The target is a DUF2019 domain-containing protein from Negativicutes, possibly a single domain of it: MRALEQILEEFVEACLKQEDSLKRGDSKTGNKQYRIINDIRRDLKANPKYGIEKLIPFLEHSSANVRLNTAFCLIPLLPEQARNVLAIVAAGRGAVAFNAKMTLSEWEKGNLKFD

The starting design is a minibinder of 81 residues: SLPDEIVKISKEVVKERGASGEDSSLILEAVDKALKAFSAPPFISNNLIYAFSALVKDKPELESVLVDVFHEAYKLVQARL

The predicted pose of the binder on its target:
């Protein structure tokens, strides 16, 4: 089991790499980062010592894509706060904002799954 | 196949929404690009985000139709996960 600090660093790194891949239109790299992010989400949820709440400080991260991915992970725990963060990201421009718009849309329609 | 189902539903949504022939072609081309990039179910939704965000950048007026296409495609992807 990796140290929490390492897990959190890897989460932020993957979000930043995903954001860069969106700017470049590199779906292959983006899909790799998407998988890493989801694996970390599941690892934190399953961890008997840590929980998904360890991501909470990243709701205020400078990167819109870190905030987006963090808010997504925290929907089950902090739905109101997650919705607010997603709405702010969605109000921006670019691919990250579009992703936030789609995430909110599918959430409102009841289509998001968190397992 | 899941890609075939996504193409089919995309055509139906574009037709139902009354998109012009040119707009329909652009939307379906973006769907095809997303499916060619990688068609495994976990990645299709992400690939659609990439293709659709590029199209919305060029033609913002297509956003509402693209939201509808994404919604129907997302449902098909989630059913396969």
């Amino acid at each position: 089991m990796r140290a929490l600090e390492q897990i959190l660093e890897e989460f932020v790194e993957a979000c930043l790499k995903q954001e860069d891949s969106l700017k470049r239109g590199d779906s292959k790299t983006g899909n790799k980062q998407y998988r890493i992010i989801n694996d970390i989400r599941r690892d934190l949820k399953a961890n008997p010592k840590y929980g998904i709440e360890k991501l909470i400080p990243f709701l205020e991260h400078s990167s819109a894509n870190v905030r987006l991915n963090t808010a997504f992970c925290l929907i089950p725990l902090l739905p109101e706060q997650a919705r607010n963060v997603l709405a702010i990201v969605a109000a921006g421009r670019g691919a990250v904002a579009f992703n936030a718009k789609m995430t909110l849309s599918e959430w409102e329609k009841g289509n998001l799954k968190f397992d | 196949s899941l890609p075939d189902e996504i193409v089919k539903i995309s055509k139906e949504v574009v037709k139902e929404r009354g998109a012009s022939g040119e707009d329909s072609s652009l939307i379906l081309e973006a769907v095809d690009k997303a499916l060619k990039a990688f068609s495994a179910p976990p990645f299709i939704s992400n690939n659609l985000i990439y293709a659709f965000s590029a199209l919305v950048k060029d033609k913002p007026e297509l956003e509402s139709v693209l939201v509808d296409v994404f919604h129907e495609a997302y449902k098909l992807v989630q059913a396969r996960l």

The site is mostly helical. Binder helix 3 lies against target residues from Ser21 to Arg35 and a largely nonpolar patch around Ala95, Phe98 and Met102. Helix 4 shares Met102 and reaches the target's Lys101, Glu106, Lys109, Asn111 and Lys113. All structures and binding effects described here are computed, and experiments might show something different.

## Variant 1: F70Y

Binder Phe70, in helix 4, rests against the target's Met102 and Glu106. Incorporating F70Y is predicted to boost affinity, and the variant becomes the baseline, the best design so far on which further swaps are made. Tyrosine keeps the same partners, while binder Tyr50 loses its packing against target Ser21 and Asp26. The hydroxyl may suit the polar surroundings of Glu106, although no new hydrogen bond appears.

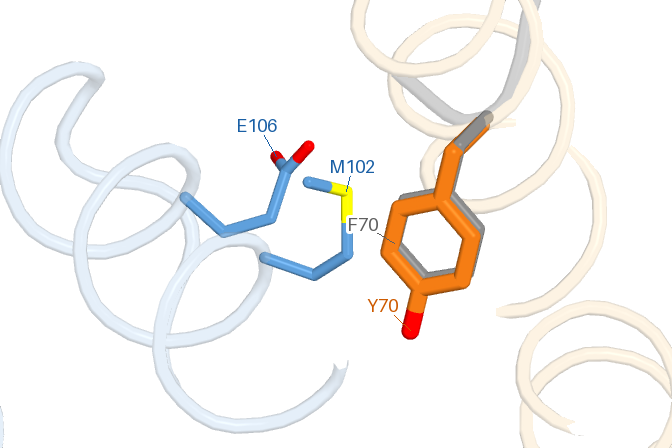
F70Y, with the old side chain in gray, the new one in orange, and target Met102 and Glu106 in blue. Here and below, any dashes link polar atoms that lie close in one sampled model; the text follows the consensus of the predictions, so the two can differ.

## Variant 2: N47H

In helix 3, binder Asn47 forms a hydrogen bond with target Asn31. Predicted affinity for N47H is severely compromised, and the swap is dropped. The variant cannot be placed reliably on the target, perhaps because the larger ring does not fit where the amide did.

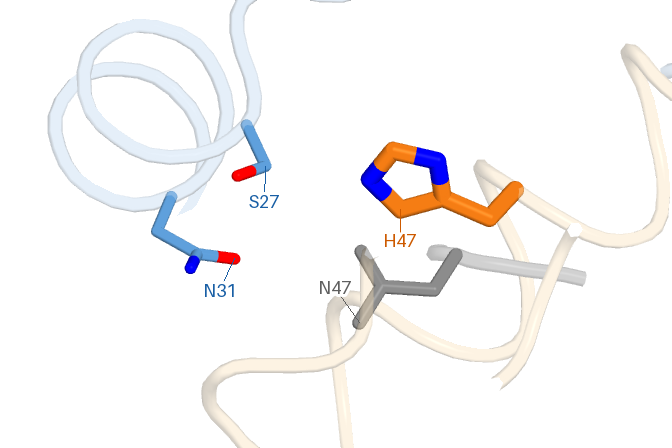
N47H beside target Ser27 and Asn31.

## Variant 3: S53V

Binder Ser53, also in helix 3, sits against target Ala95 and Phe98. S53V roughly retains the baseline's computed affinity and is not carried forward. Valine meets the same residues, and binder Tyr50 gains contact with target Gly25 and Asp26. The position seems to accept a small side chain, whether polar or nonpolar.

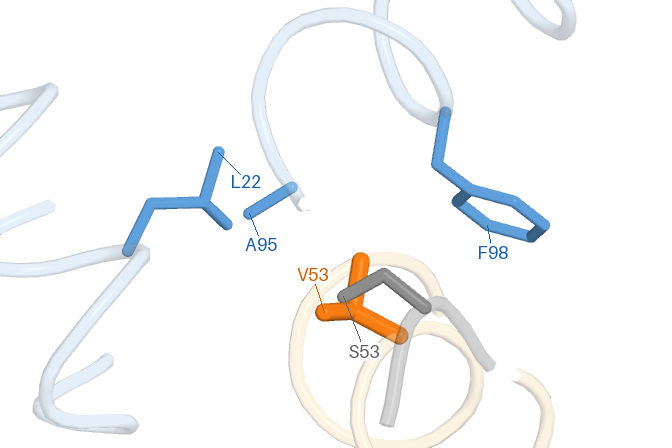
S53V with target Leu22, Ala95 and Phe98.

## Variant 4: F38I and I49Y

Phe38, in a binder loop, only grazes target Asn31, while Ile49 in helix 3 nestles among target Phe98, Asn99 and Met102. In predicted binding, the variant with F38I and I49Y greatly underperforms the baseline, and neither swap is kept. No dependable bound structure emerges. Tyrosine may be too bulky for the space isoleucine fills, but the two effects cannot be separated.

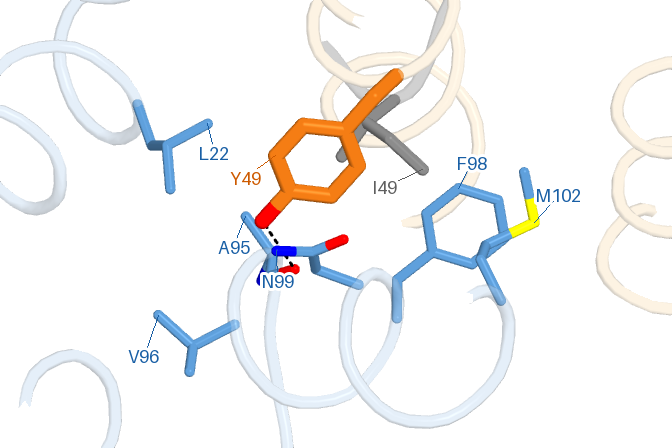
I49Y among target Leu22, Ala95, Phe98, Asn99 and Met102.

## Variant 5: H71S

Binder His71, in helix 4, hydrogen-bonds to target Glu106 and Asn111 and leans on Glu106 and Lys109. Predicted affinity for H71S goes down, so histidine stays. Serine bonds to Glu106 and Lys109 and still touches the lysine, but gives up the Asn111 bond and the packing against Glu106. Its smaller surface may be a liability in this particular baseline.

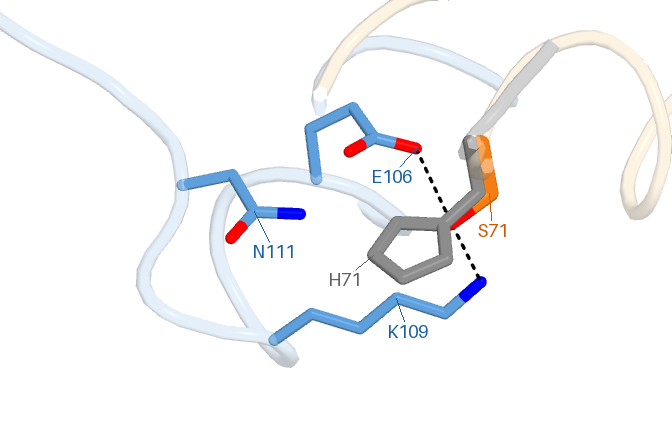
H71S with target Glu106, Lys109 and Asn111.

## Variant 6: H71Y

H71Y replaces the same binder histidine, which contacts target Glu106, Lys109 and Asn111. Here modelled binding worsens sharply, and the baseline stands. The complex is too uncertain to assign contacts, but a plausible cause is that the longer tyrosine crowds this polar corner.

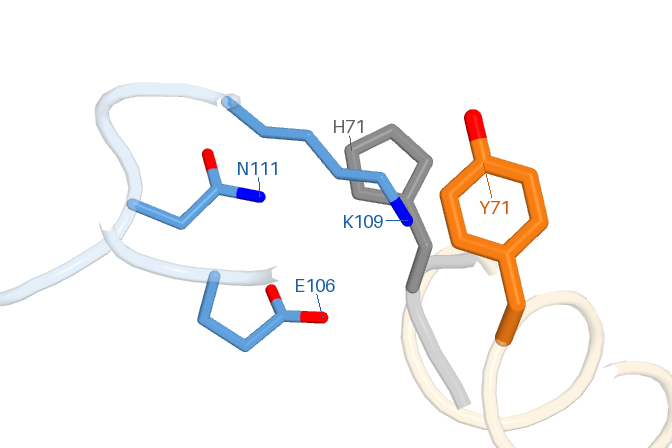
H71Y with target Glu106, Lys109 and Asn111.

## Variant 7: Y74H

One turn along helix 4, binder Tyr74 lies across target Glu106 and Asn111. Incorporating Y74H is expected to reduce affinity greatly, so tyrosine is retained. No trustworthy binding arrangement is found. The smaller, more polar ring may cover this edge of the site too poorly.

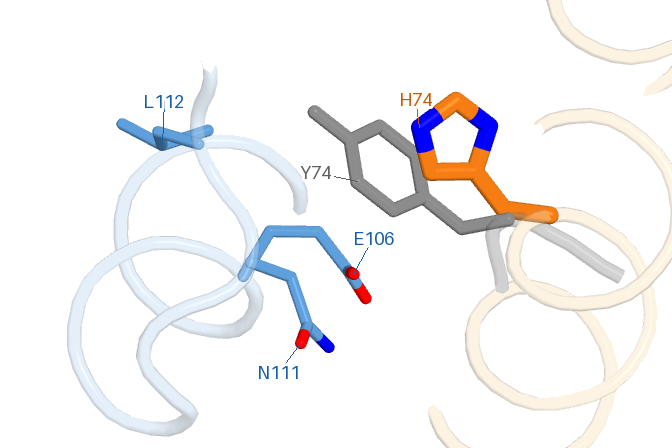
Y74H near target Glu106, Asn111 and Leu112.

## Variant 8: F43S and F52E

Both swaps remove rings from binder helix 3, where Phe43 touches target Asn31 and Phe52 touches target Phe98. Computed affinity for the pair is heavily compromised, and both are discarded. The variant has no convincing placement on the target. Putting a carboxylate against the nonpolar Phe98 is probably costly, although this variant alone cannot assign the loss to either swap.

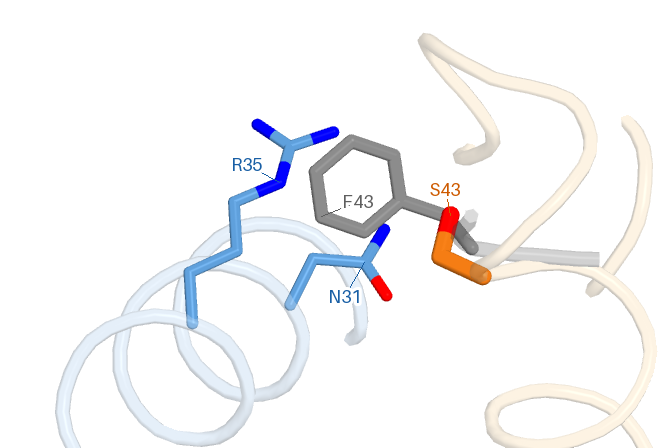
F43S near target Asn31 and Arg35.

## Variant 9: V67K

Binder Val67, in helix 4, contacts target Met102. With V67K, predicted affinity improves over the baseline, and the swap is carried forward alongside F70Y. Lysine also lies against Met102, presumably using its hydrocarbon stem while its charge stays solvated. It gains no new partner, so the contacts leave the improvement unexplained.

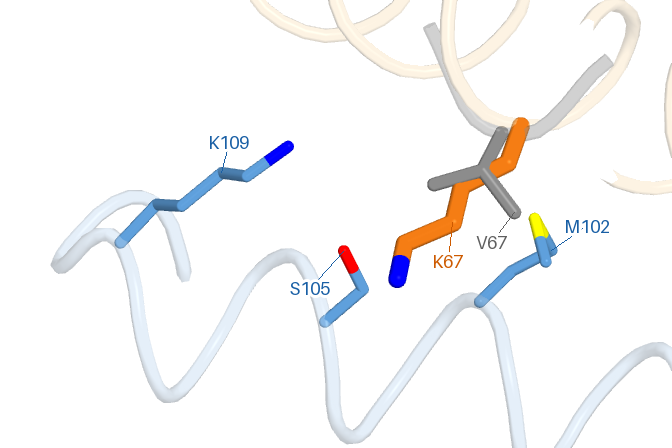
V67K with target Met102, Ser105 and Lys109.

## Variant 10: H71S beside Lys67

In the current baseline, binder His71 hydrogen-bonds to target Glu106 and rests against Glu106 and Lys109. The H71S variant's modelled binding parallels the baseline, which is left unchanged. Serine trades the ring's packing for hydrogen bonds to both residues. Since this swap was unfavorable with Val67, the lysine one turn away may make the histidine less important.

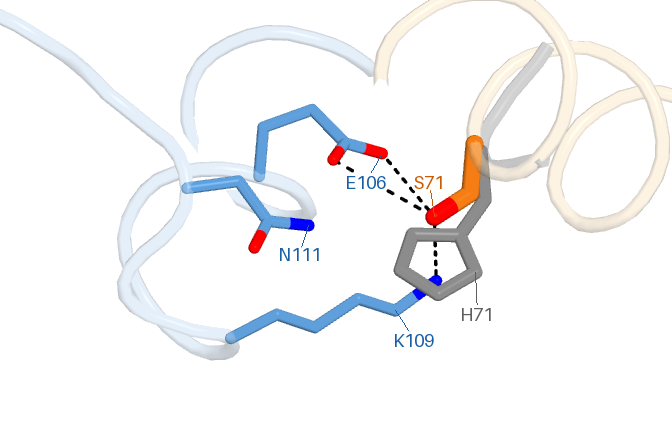
H71S facing target Glu106, Lys109 and Asn111.

## Variant 11: E63D

Binder Glu63, in helix 4, forms a salt bridge with target Lys101 and presses against both it and Phe98. Predicted affinity for E63D falls, and glutamate is kept. Aspartate preserves the salt bridge but loses the packing, which suggests that glutamate's extra methylene provides useful reach and surface.

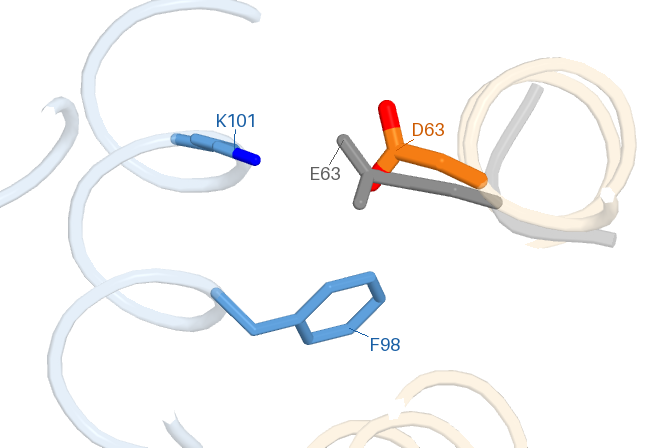
E63D with target Phe98 and Lys101.

## Variant 12: I49Q and Y50F

In binder helix 3, Ile49 contacts target Phe98, Asn99 and Met102, while Tyr50 hydrogen-bonds to target Ser21 and fits among Ser21, Leu22, Asp26, Ser27 and Gly30. With I49Q and Y50F together, computed binding worsens greatly, and neither is adopted. Glutamine touches only Asn99, and phenylalanine loses the Ser21 hydrogen bond and the Asp26 contact. Poorer cover of the nonpolar patch, the missing hydroxyl, or both could be responsible.

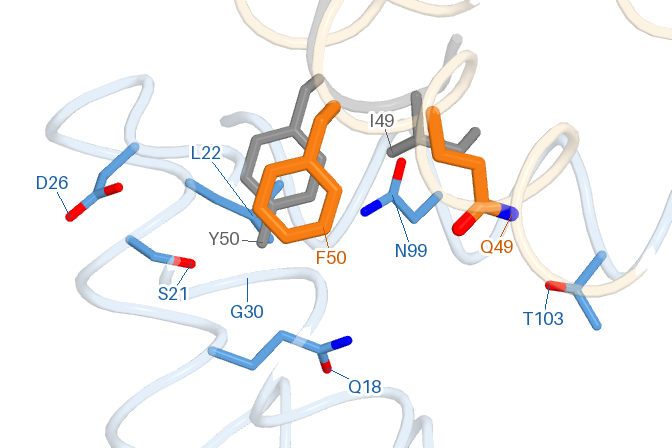
I49Q and Y50F with target residues including Ser21, Leu22, Asp26 and Asn99.

## Variant 13: P42S

Binder Pro42, early in helix 3, is linked to target Tyr34 by a backbone hydrogen bond. Incorporating P42S is predicted to leave affinity about the same, and the baseline keeps proline. Serine merely brushes Tyr34, so neither that bond nor the rigid ring appears essential.

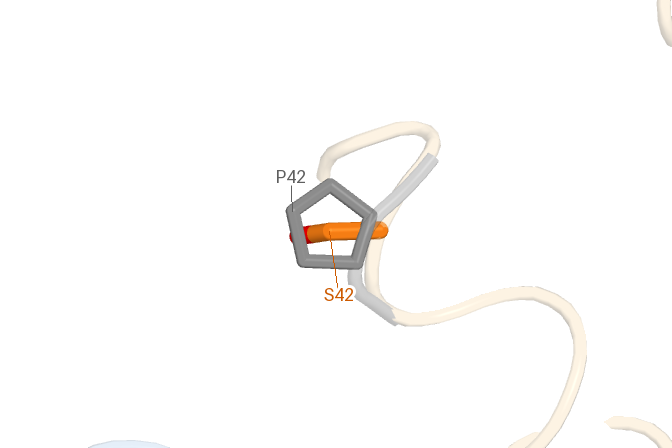
P42S, with no target residue close enough to be drawn.

## Variant 14: F43S

Binder Phe43 now lies against target Asn31 and Tyr34. Expected affinity for F43S alone is essentially unaltered, and the swap is not taken up. Serine keeps only the Asn31 contact, while binder Tyr50 gains one with target Gly25. This tolerance points to F52E as the likelier cause of the loss in variant 8, though the baselines differ.

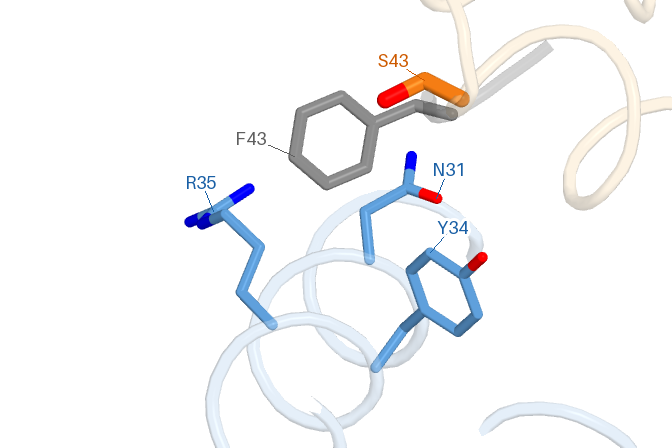
F43S with target Asn31, Tyr34 and Arg35.

## Variant 15: N46H

Binder Asn46, in helix 3, hydrogen-bonds to target Asn31 and touches Tyr34. N46H retains about the baseline's predicted affinity, so asparagine remains. Histidine keeps those interactions, adds a hydrogen bond to target Gln18 and reaches Gly30. The cost of stripping water from the polar groups may offset the added contacts.

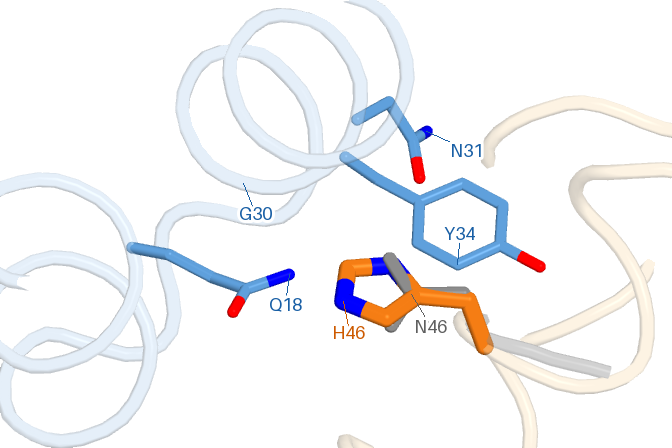
N46H among target Gln18, Gly30, Asn31 and Tyr34.

## Variant 16: F38D and P42E

The binder's loop residue Phe38 skims target Asn31, and Pro42 has its backbone hydrogen bond with target Tyr34. In modelled binding, the variant with F38D and P42E far outperforms the baseline and replaces it. Glu42 forms a salt bridge with target Arg35, while Asp38 stays at the fringe of Asn31. Elsewhere, binder Tyr50 gains contact with target Gly25, and binder Lys67 with target Ser105. Charge pairing is an attractive explanation, but making the loop more polar may also help, and neither swap is tested alone.

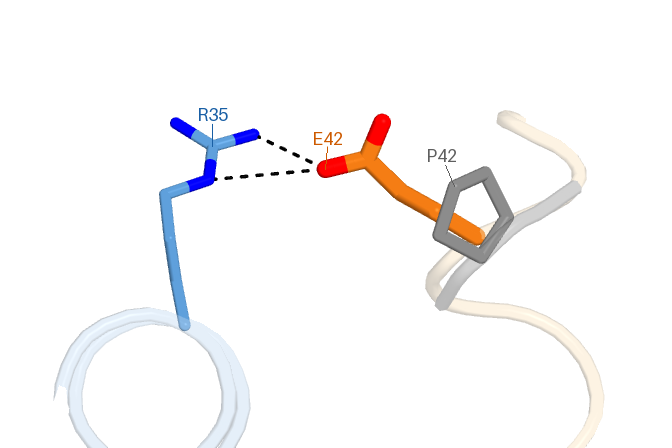
P42E beside target Arg35.

## Variant 17: H71S with Asp38 and Glu42

Binder His71 again hydrogen-bonds to target Glu106 and Asn111 and sits against Glu106 and Lys109. Predicted affinity for H71S stays about the same, and histidine is kept. Serine bonds to Glu106 and Lys109, and binder Lys75 now touches target Asn111, possibly compensating. Since the Asn111 bond is lost here with little effect, that loss alone is unlikely to explain variant 5.

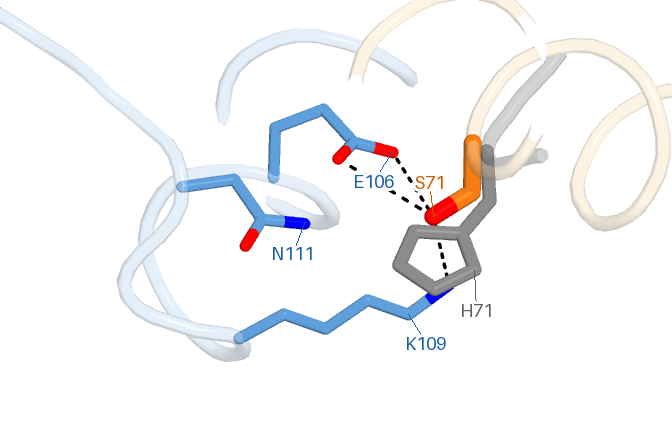
H71S alongside target Glu106, Lys109 and Asn111.

## What the target wants from a binder

The best design of the series carries F38D, P42E, V67K and F70Y. It is predicted to bind far better than the start, and its interface is modelled with confidence.

Its sequence is: SLPDEIVKISKEVVKERGASGEDSSLILEAVDKALKADSAPEFISNNLIYAFSALVKDKPELESVLKDVYHEAYKLVQARL

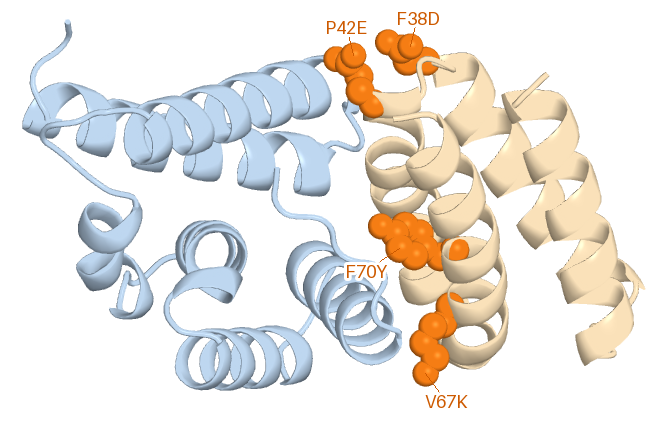
The final complex, with the target in pale blue, the binder in pale orange and the side chains that differ from the start as orange spheres.

The predictions favor a binder that covers the target's Phe98 and Met102 with nonpolar side chains, notably Ile49 and Phe52, with a small residue sufficing at 53. Around Met102, they prefer lysine to valine at binder position 67 and tyrosine to phenylalanine at 70. At the polar margins, they favor the compact Asn47 against target Asn31, the full length of Glu63 against target Lys101, and the broad ring of Tyr74 over target Glu106 and Asn111. The best design also keeps Tyr50 bonded to target Ser21, and it benefits from acidic residues placed together at 38 and 42, the latter facing target Arg35.

Binder positions 43 and 46 appear more permissive, and 71 accepts histidine or, in designs carrying Lys67, serine. The predictions argue against histidine at 47 or 74, tyrosine at 71 and aspartate at 63. On the less direct evidence of paired swaps, they also disfavor a bulky or polar residue at 49 and a negative charge at 52.